Supplementary note on sequence changes in a nanobody modelled against a YcfA-like protein

The target is a YcfA-like protein from Marine Group I, and the sequence shown may be one domain of it. The binder is a nanobody of 116 residues. The structures and the rankings described here are both computed predictions; no assay stands behind either. Residues are numbered sequentially along each chain as shown.

Target sequence: MKIKDYPELSWKQIQQVLENKGYVEIQMNEKCYIHLQKDKKNVRIIKVEKVPRLFLQHIINETRIPIEAFVNAK

Starting design: EVQLVESGGGQVETGGSLRLSCQASGSISSVAIYAWFRQRPGKEREFVATISASSGETTYGSSVKGRFTISRDNAKSTVYLQMNSLKPEDTAVYYCYALTRSSSSWGQGTQVTVSS

Here is the predicted structure of the unmutated complex.
Amino acid sequence: MKIKDYPELSWKQIQQVLENKGYVEIQMNEKCYIHLQKDKKNVRIIKVEKVPRLFLQHIINETRIPIEAFVNAK
Amino acid sequence: EVQLVESGGGQVETGGSLRLSCQASGSISSVAIYAWFRQRPGKEREFVATISASSGETTYGSSVKGRFTISRDNAKSTVYLQMNSLKPEDTAVYYCYALTRSSSSWGQGTQVTVSS
């Protein structure tokens, strides 16, 4: 999978995919990102309208959520 | 735990070039991705360029692709943003960003002003 095959999603779209997979937002005193957690896994999403493809790739690697879930959220 | 200090901002005419530097210190071996973001007047912060610390792979925002280049000098622990063919729309505060597995760090920002 080449980096160009990763979609450019907003932070809210990424948040929705994670929540559909059982992640829950954790309240934090941070204005630049949100923190989601499921069991022992933690994901931070930077609050921008176009999240860089490399950041999404990092999230996929951490969560093992298939890329198709994010492509379908586009 | 990772400290980032930007430099190289300033005023430049349309069509000109400028190179931003970001000196990284602290626990830099843990950094997965370095990036440049910017905040234009009245706009939200937006990504400009990213570079993988391990592979060197890069991505760019559509408005800067072909004009800006992100790069690293590992010996100097420095990330660069080479900005060519500058336009007034590129006027912004530019921020260096480092993503680690457990946290993230922002620099304080450096102003770039592109005059017509």

In the starting model, the nanobody covers a patch made of target helix residues (I3, R53, L54, F55, H58, E62), strand residues (Y33, N42, R44, I46) and loop residues (E30, K31, C32, V48, P52). The binder's I33 in CDR1 rests against target L54 and F55, and its A35 also meets F55. From the framework, F37 lies against target I46, V48 and F55, F47 covers P52, and W106 sits on I46. In CDR2, T50 touches P52, E57 touches I3 and T59 touches L54. In CDR3, Y97 contacts F55, L99 contacts H58, R101 forms a salt bridge with E62, and the backbone of S102 hydrogen-bonds to R44. The centre of the patch is therefore largely hydrophobic, with polar and charged groups around it.

The first candidate carries one swap in CDR3, S to W at position 103. In the starting design, S103 makes only slight contact with target R44. The candidate ranks level with the starting design, which stays the working design. The new W103 lies against R44, but the added contact brings no predicted gain, perhaps because a large aromatic ring finds only one partner here.

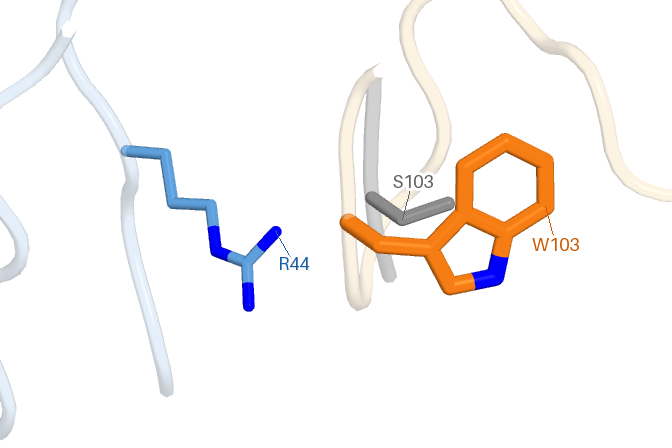
Close-up of S to W at position 103, with target residue R44; the old side chain is gray, the new one orange and the target blue. Each close-up shows one of several predicted models, with close polar atoms joined by dashes; the discussion ignores those that don't recur across predictions.

The second candidate combines three swaps: A to K at position 32, Y to Q at position 97 and R to G at position 101. A32 has only marginal contact with target H58, Y97 lies against F55, and R101 holds the salt bridge with E62. This candidate ranks far better and becomes the working design. Q97 keeps its contact with F55 and adds a hydrogen bond to Y33, while the backbone of G101 bonds to R44. K32 still makes little contact with H58. Q97's polar side chain may suit the hydroxyl of Y33, but the three swaps arrive together and the share of each is unknown.

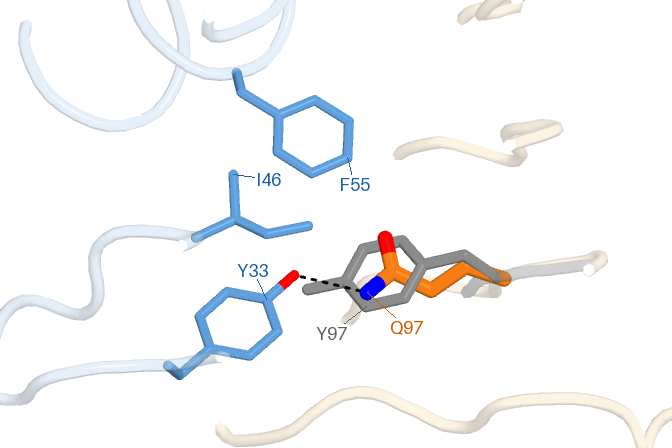
Close-up of Y to Q at position 97, with target residues Y33, I46 and F55.

The next candidate also has three swaps: S to D at position 52, T to N at position 59 and S to E at position 104. In the working design S52 touches target L54, T59 touches I3 and L54, and S104 hydrogen-bonds to E30 while resting on Y33. The candidate scores far below the working design and is dropped. D52 still meets L54, but N59 keeps only faint contact with P52 and R53. E104 gains a salt bridge with R44, yet it also places one acid close to another, E30, and that repulsion may contribute to the loss.

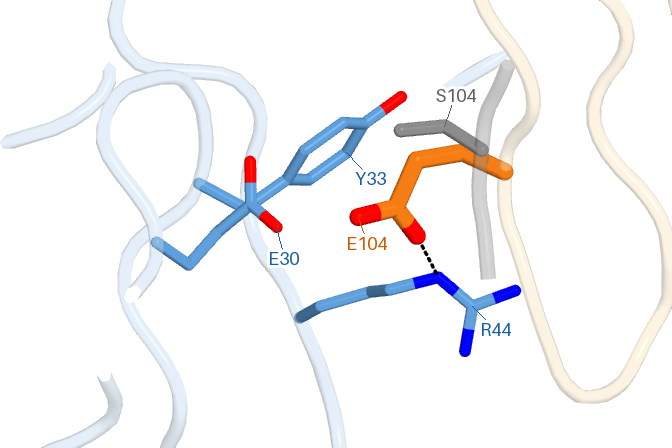
Close-up of S to E at position 104, with target residues E30, Y33 and R44.

Another triple follows: T to E at position 50, G to E at position 101 and S to A at position 104. T50 lies on target P52 and F55, the backbone of G101 bonds to R44, and S104 bonds to E30 and touches Y33. The modelled interface deteriorates severely, and the working design is unchanged. The prediction settles on no reliable placement, so there are no new contacts to interpret. A charged E50 facing hydrophobic P52 and F55 is a plausible contributor, though the other two swaps could matter as much.

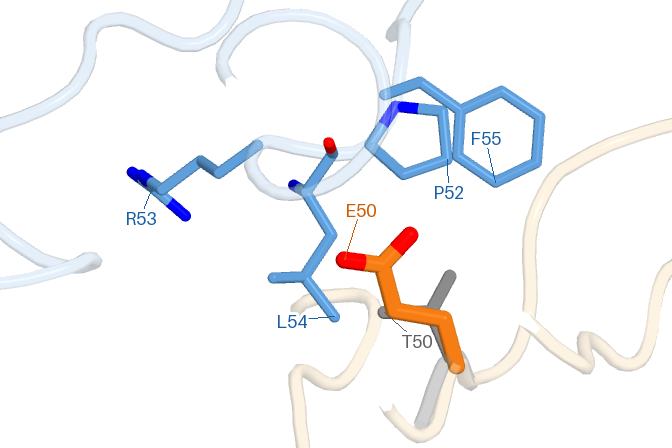
Close-up of T to E at position 50, laid onto the earlier design's pose, with target residues P52, R53, L54 and F55.

The fifth candidate swaps I to V at position 33, T to Y at position 50 and S to L at position 104. I33 rests on target L54 and F55, T50 on P52 and F55, and S104 on Y33 with its hydrogen bonds to E30. These swaps together are expected to hurt badly, and the candidate is set aside. Again the model offers no trustworthy pose. Leucine cannot reproduce the side-chain hydrogen bond that serine makes to E30, which may be part of the problem, but no single swap can be blamed.

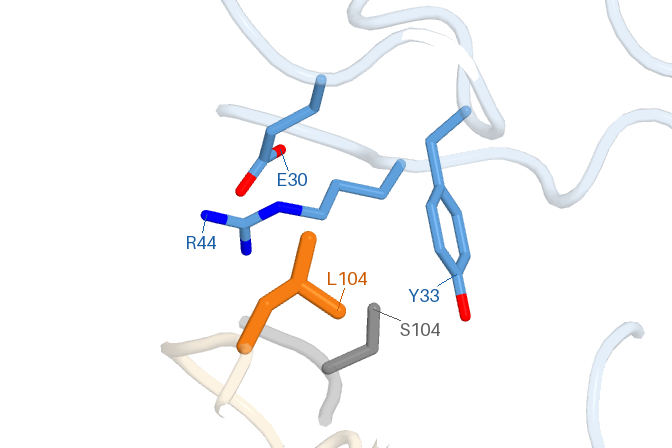
Close-up of S to L at position 104, with target residues E30, Y33 and R44.

A single swap comes next, T to S at position 100 in CDR3. T100 bonds to target R44 through its backbone. The outcome is a near tie, and the working design is kept. S100 has no lasting contact with the target. Elsewhere, I33 gains H58, F37 gains C32 and F47 gains I46, while F37 leaves V48 and F55 and A35 leaves F55. These gains and losses may roughly cancel, which would fit the unchanged rank.

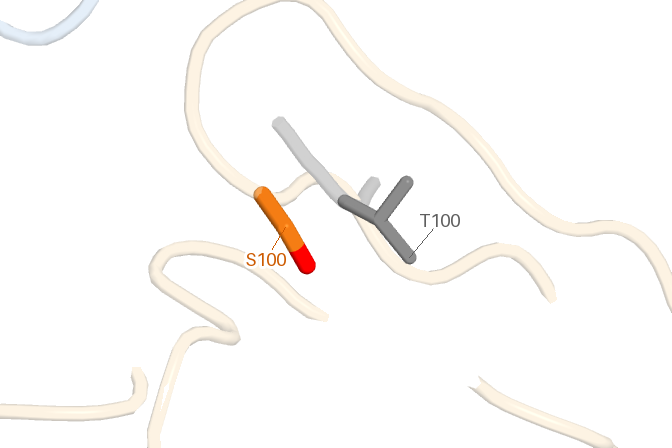
Close-up of T to S at position 100, where no target residue is close enough to be drawn.

At position 102, also in CDR3, the seventh candidate swaps S to P. S102 makes only slight contact with target R44 in the working design. The candidate ranks worse and is not carried forward. P102 does form a backbone hydrogen bond to R44, G101 forms one to H58, and W106 reaches Y33. Against that, I33 and A35 both lose F55, and F37 loses V48. Proline's rigid ring may push the loop into a shape that costs these hydrophobic contacts.

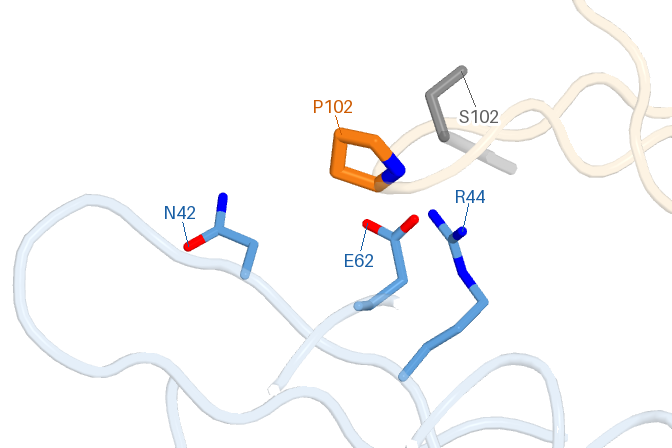
Close-up of S to P at position 102, with target residues N42, R44 and E62.

Position 100 is changed again, this time T to W, replacing the threonine whose backbone bonds to target R44. The modelled interface improves, and this candidate becomes the working design. W100 itself makes only slight contact with H58. The whole pose shifts: I33 now also meets H58, and F37 meets C32 and Y33 while giving up V48 and F55. The direct contacts of W100 do not explain the gain, so any benefit probably comes through the new placement.

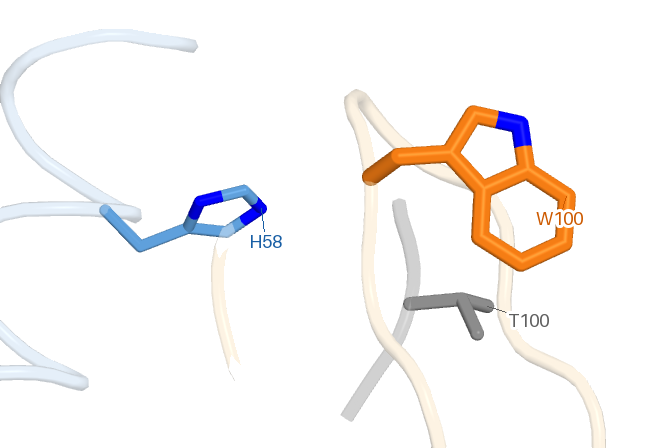
Close-up of T to W at position 100, with target residue H58.

The ninth candidate isolates the swap I to V at position 33 in CDR1. In the new pose, I33 touches target L54, F55 and H58. Losing one carbon from this side chain is predicted to be very costly: the candidate ranks far worse, and the working design stands. V33 keeps only F55. F37 loses C32 and Y33, and F47 loses I46, although A35, F37 and Q97 all pick up F55. The shorter side chain probably fills the hydrophobic site less well.

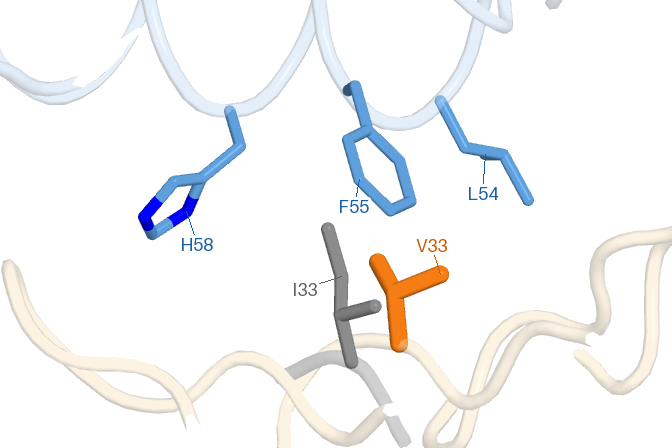
Close-up of I to V at position 33, with target residues L54, F55 and H58.

The following candidate swaps S to W at position 102. S102 now rests on target N42 and bonds to R44 through its backbone. The candidate falls far below the working design and is discarded. W102 keeps the backbone bond and spreads over K41, N42, V43, E62 and T63, so it touches more of the target than serine did. Contact alone clearly does not explain the rank; a side chain this large may be too bulky for a mostly polar site.

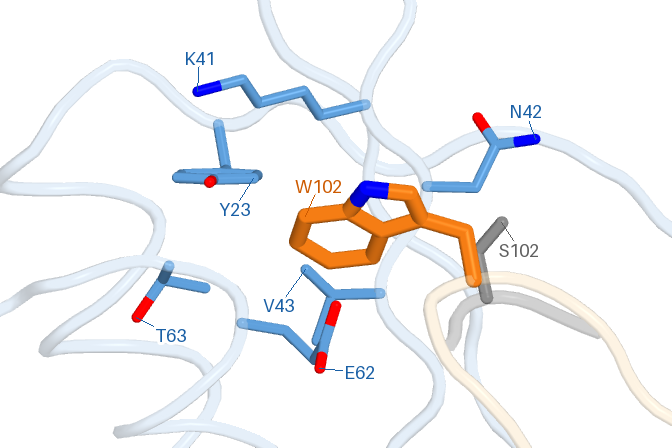
Close-up of S to W at position 102, with target residues Y23, K41, N42, V43, E62 and T63.

Three swaps then come together: S to D at position 52, Q to Y at position 97 and S to G at position 104. S52 touches target L54, Q97 bonds to E30 and Y33, and S104 bonds to E30. The combination scores far below the working design, which does not change. D52 barely reaches L54, Y97 keeps Y33 and regains F55 but gives up E30, and G104 makes only faint contact with Y33 and R44. The pose moves as well. Glycine has no side chain to bond E30, so both hydrogen bonds to that residue are gone, a likely but unproven cause.

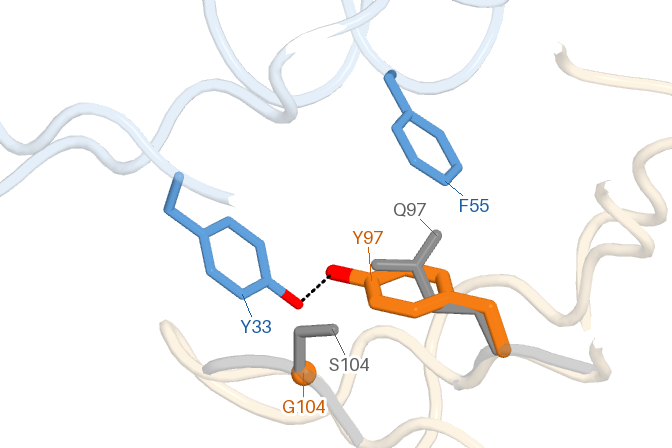
Close-up of Q to Y at position 97 and S to G at position 104, with the old binder laid onto the new pose and target residues Y33 and F55.

The twelfth candidate has one swap, G to P at position 101, where the glycine backbone bonds to target H58. It is expected to hurt badly, and the working design is retained. P101 only grazes H58 and E62, and the backbone bond is lost. Next to it, S102 exchanges its contacts with N42 and R44 for a backbone bond to E62, and I33 loses L54. Proline is much less flexible than glycine, which probably forces this part of CDR3 out of place.

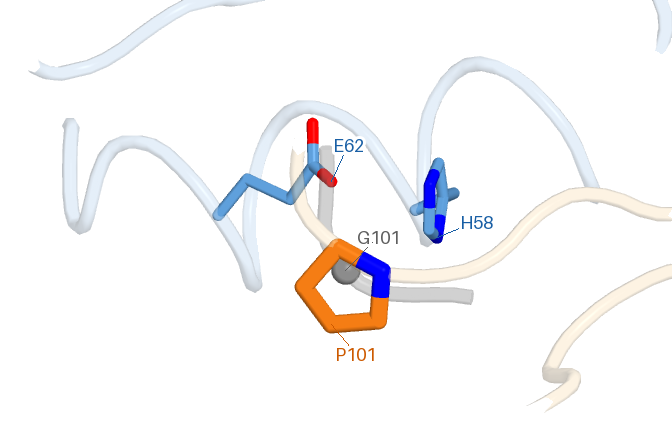
Close-up of G to P at position 101, with target residues H58 and E62.

Next, K to S at position 32, W to R at position 100 and G to R at position 101 are tried as a set. K32 lies against target H58, W100 touches it lightly, and the backbone of G101 bonds to it. The set ranks far worse and is rejected. S32 hydrogen-bonds to H58, R100 makes only faint contacts, and R101 forms a salt bridge with E62. F37 loses C32 and Y33, and F47 loses I46. One salt bridge evidently does not compensate in the prediction, but which swap does the damage cannot be told.

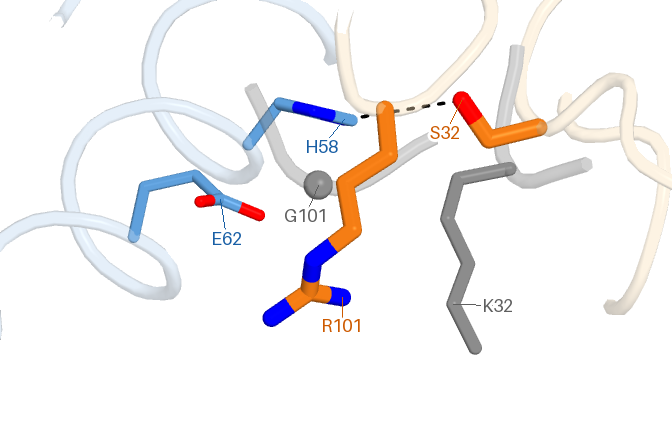
Close-up of G to R at position 101 and K to S at position 32, with target residues H58 and E62.

Position 102 is revisited with S to H, replacing the serine that rests on target N42 and bonds to R44 through its backbone. The candidate ranks worse, though not drastically so, and the working design remains. H102 keeps both of those contacts, adds a side-chain hydrogen bond to the backbone of N42 and touches E62. The one recorded loss is W106's contact with C32. The contacts do not account for the decline; the larger side chain may simply fit less comfortably.

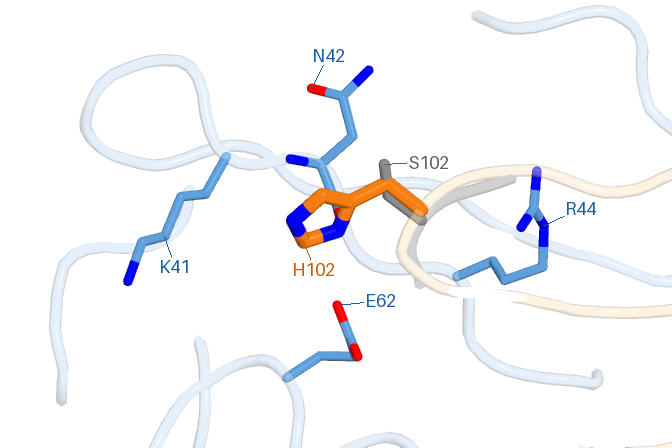
Close-up of S to H at position 102, with target residues K41, N42, R44 and E62.

The fifteenth candidate swaps S to N at position 104, where the serine side chain bonds to target E30. Despite its modest size, the change sends the candidate far below the working design, and it goes no further. N104 keeps the hydrogen bond to E30 and also rests on R44. Elsewhere, however, F37 leaves C32 and Y33 for F55, and F47 loses I46. The bond to E30 is therefore not sufficient; asparagine's extra size may disturb a close fit.

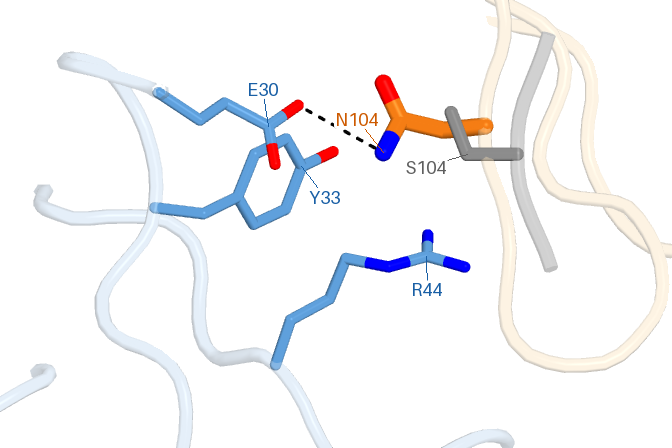
Close-up of S to N at position 104, with target residues E30, Y33 and R44.

A further triple swaps S to A at position 52, G to L at position 101 and S to G at position 102. S52 touches target L54, G101 bonds to H58 through its backbone, and S102 rests on N42 with a backbone bond to R44. The modelled interface deteriorates, and the working design is kept. A52 still meets L54, L101 lies on N61, and the backbone of G102 bonds to E62 instead of R44. Hydrophobic leucine against polar N61 is a poor match and may contribute, but the effects are not separated.

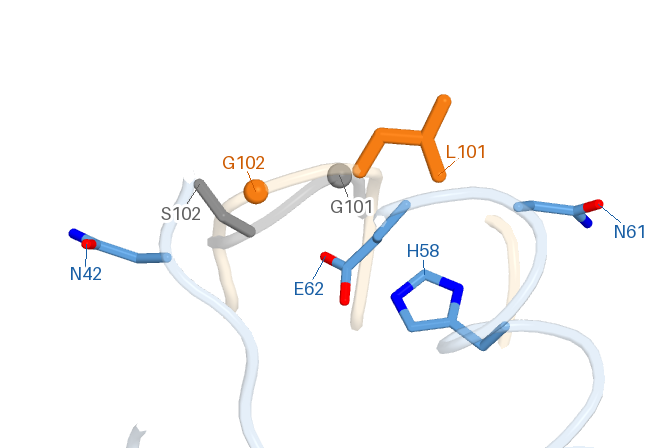
Close-up of S to G at position 102 and G to L at position 101, with target residues N42, H58, N61 and E62.

In CDR2, the next candidate swaps E to Y at position 57. E57 lies against target I3 and L54, both hydrophobic. The candidate ranks better and becomes the working design. Y57 touches the same two residues, and no other contact changes. An uncharged aromatic ring likely suits these partners better than an acid does.

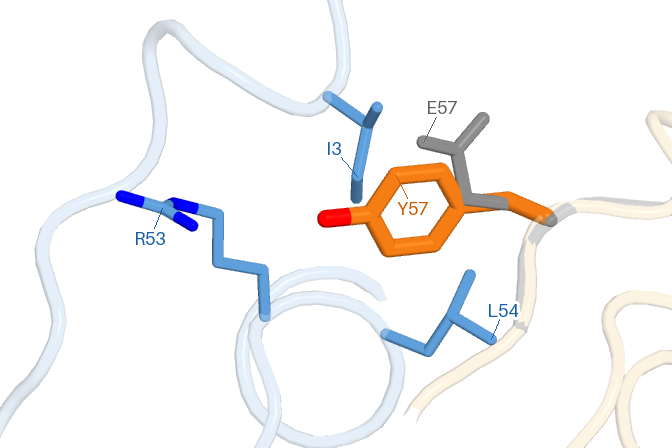
Close-up of E to Y at position 57, with target residues I3, R53 and L54.

The last candidate swaps K to L at position 32, where the lysine rests on target H58. It ranks far worse, and the working design is left as it was. L32 only brushes H58, while I33 loses F55, S103 loses a backbone bond to R44 and W106 loses C32. Leucine lacks lysine's charge and polar end, which may matter at this site.

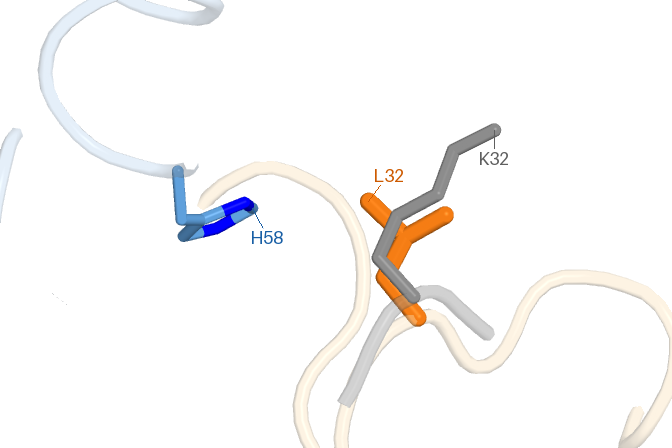
Close-up of K to L at position 32, with target residue H58.

The best design overall is therefore the one reached with Y57. It carries K32, Y57, Q97, W100 and G101 in place of the starting residues, and it ranks far better than the starting design.

Final design: EVQLVESGGGQVETGGSLRLSCQASGSISSVKIYAWFRQRPGKEREFVATISASSGYTTYGSSVKGRFTISRDNAKSTVYLQMNSLKPEDTAVYYCQALWGSSSSWGQGTQVTVSS

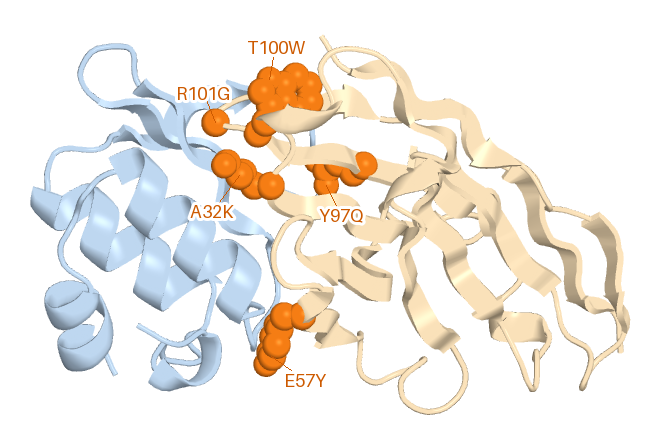
The whole final complex, with the target pale blue, the binder pale orange and the side chains that differ from the start shown as orange spheres.

Taken together, the predictions favor a binder that fills the target's hydrophobic patch closely and keeps its CDR3 loop small and polar where it meets the strands. Position 33 wants isoleucine against L54, F55 and H58; valine alone is predicted to be far worse. Framework F37 and F47 cover C32, Y33, I46, P52 and F55, and several poor candidates lose part of that cover. Position 57 favors an aromatic residue over an acid beside I3 and L54. Position 32 favors lysine near H58, with leucine clearly worse. At position 100, tryptophan is preferred and serine matches threonine, though the contacts do not show why.

In the rest of CDR3, position 104 favors serine, which bonds to E30; even asparagine, which keeps that bond, ranks far worse. Position 102 also favors serine, since proline, histidine and tryptophan each rank lower on their own. Position 101 favors glycine over proline, while the evidence against glutamate, arginine and leucine there comes only from combined swaps. Glutamine at position 97, bonding to E30 and Y33, belongs to the best design, but its own contribution is never isolated. The same doubt covers positions 50, 52 and 59, where every change tried comes in a losing combination. What the predictions advise against is bulk or proline in the tight parts of CDR3, and trusting a new salt bridge or a larger contact area to make up for a disturbed fit.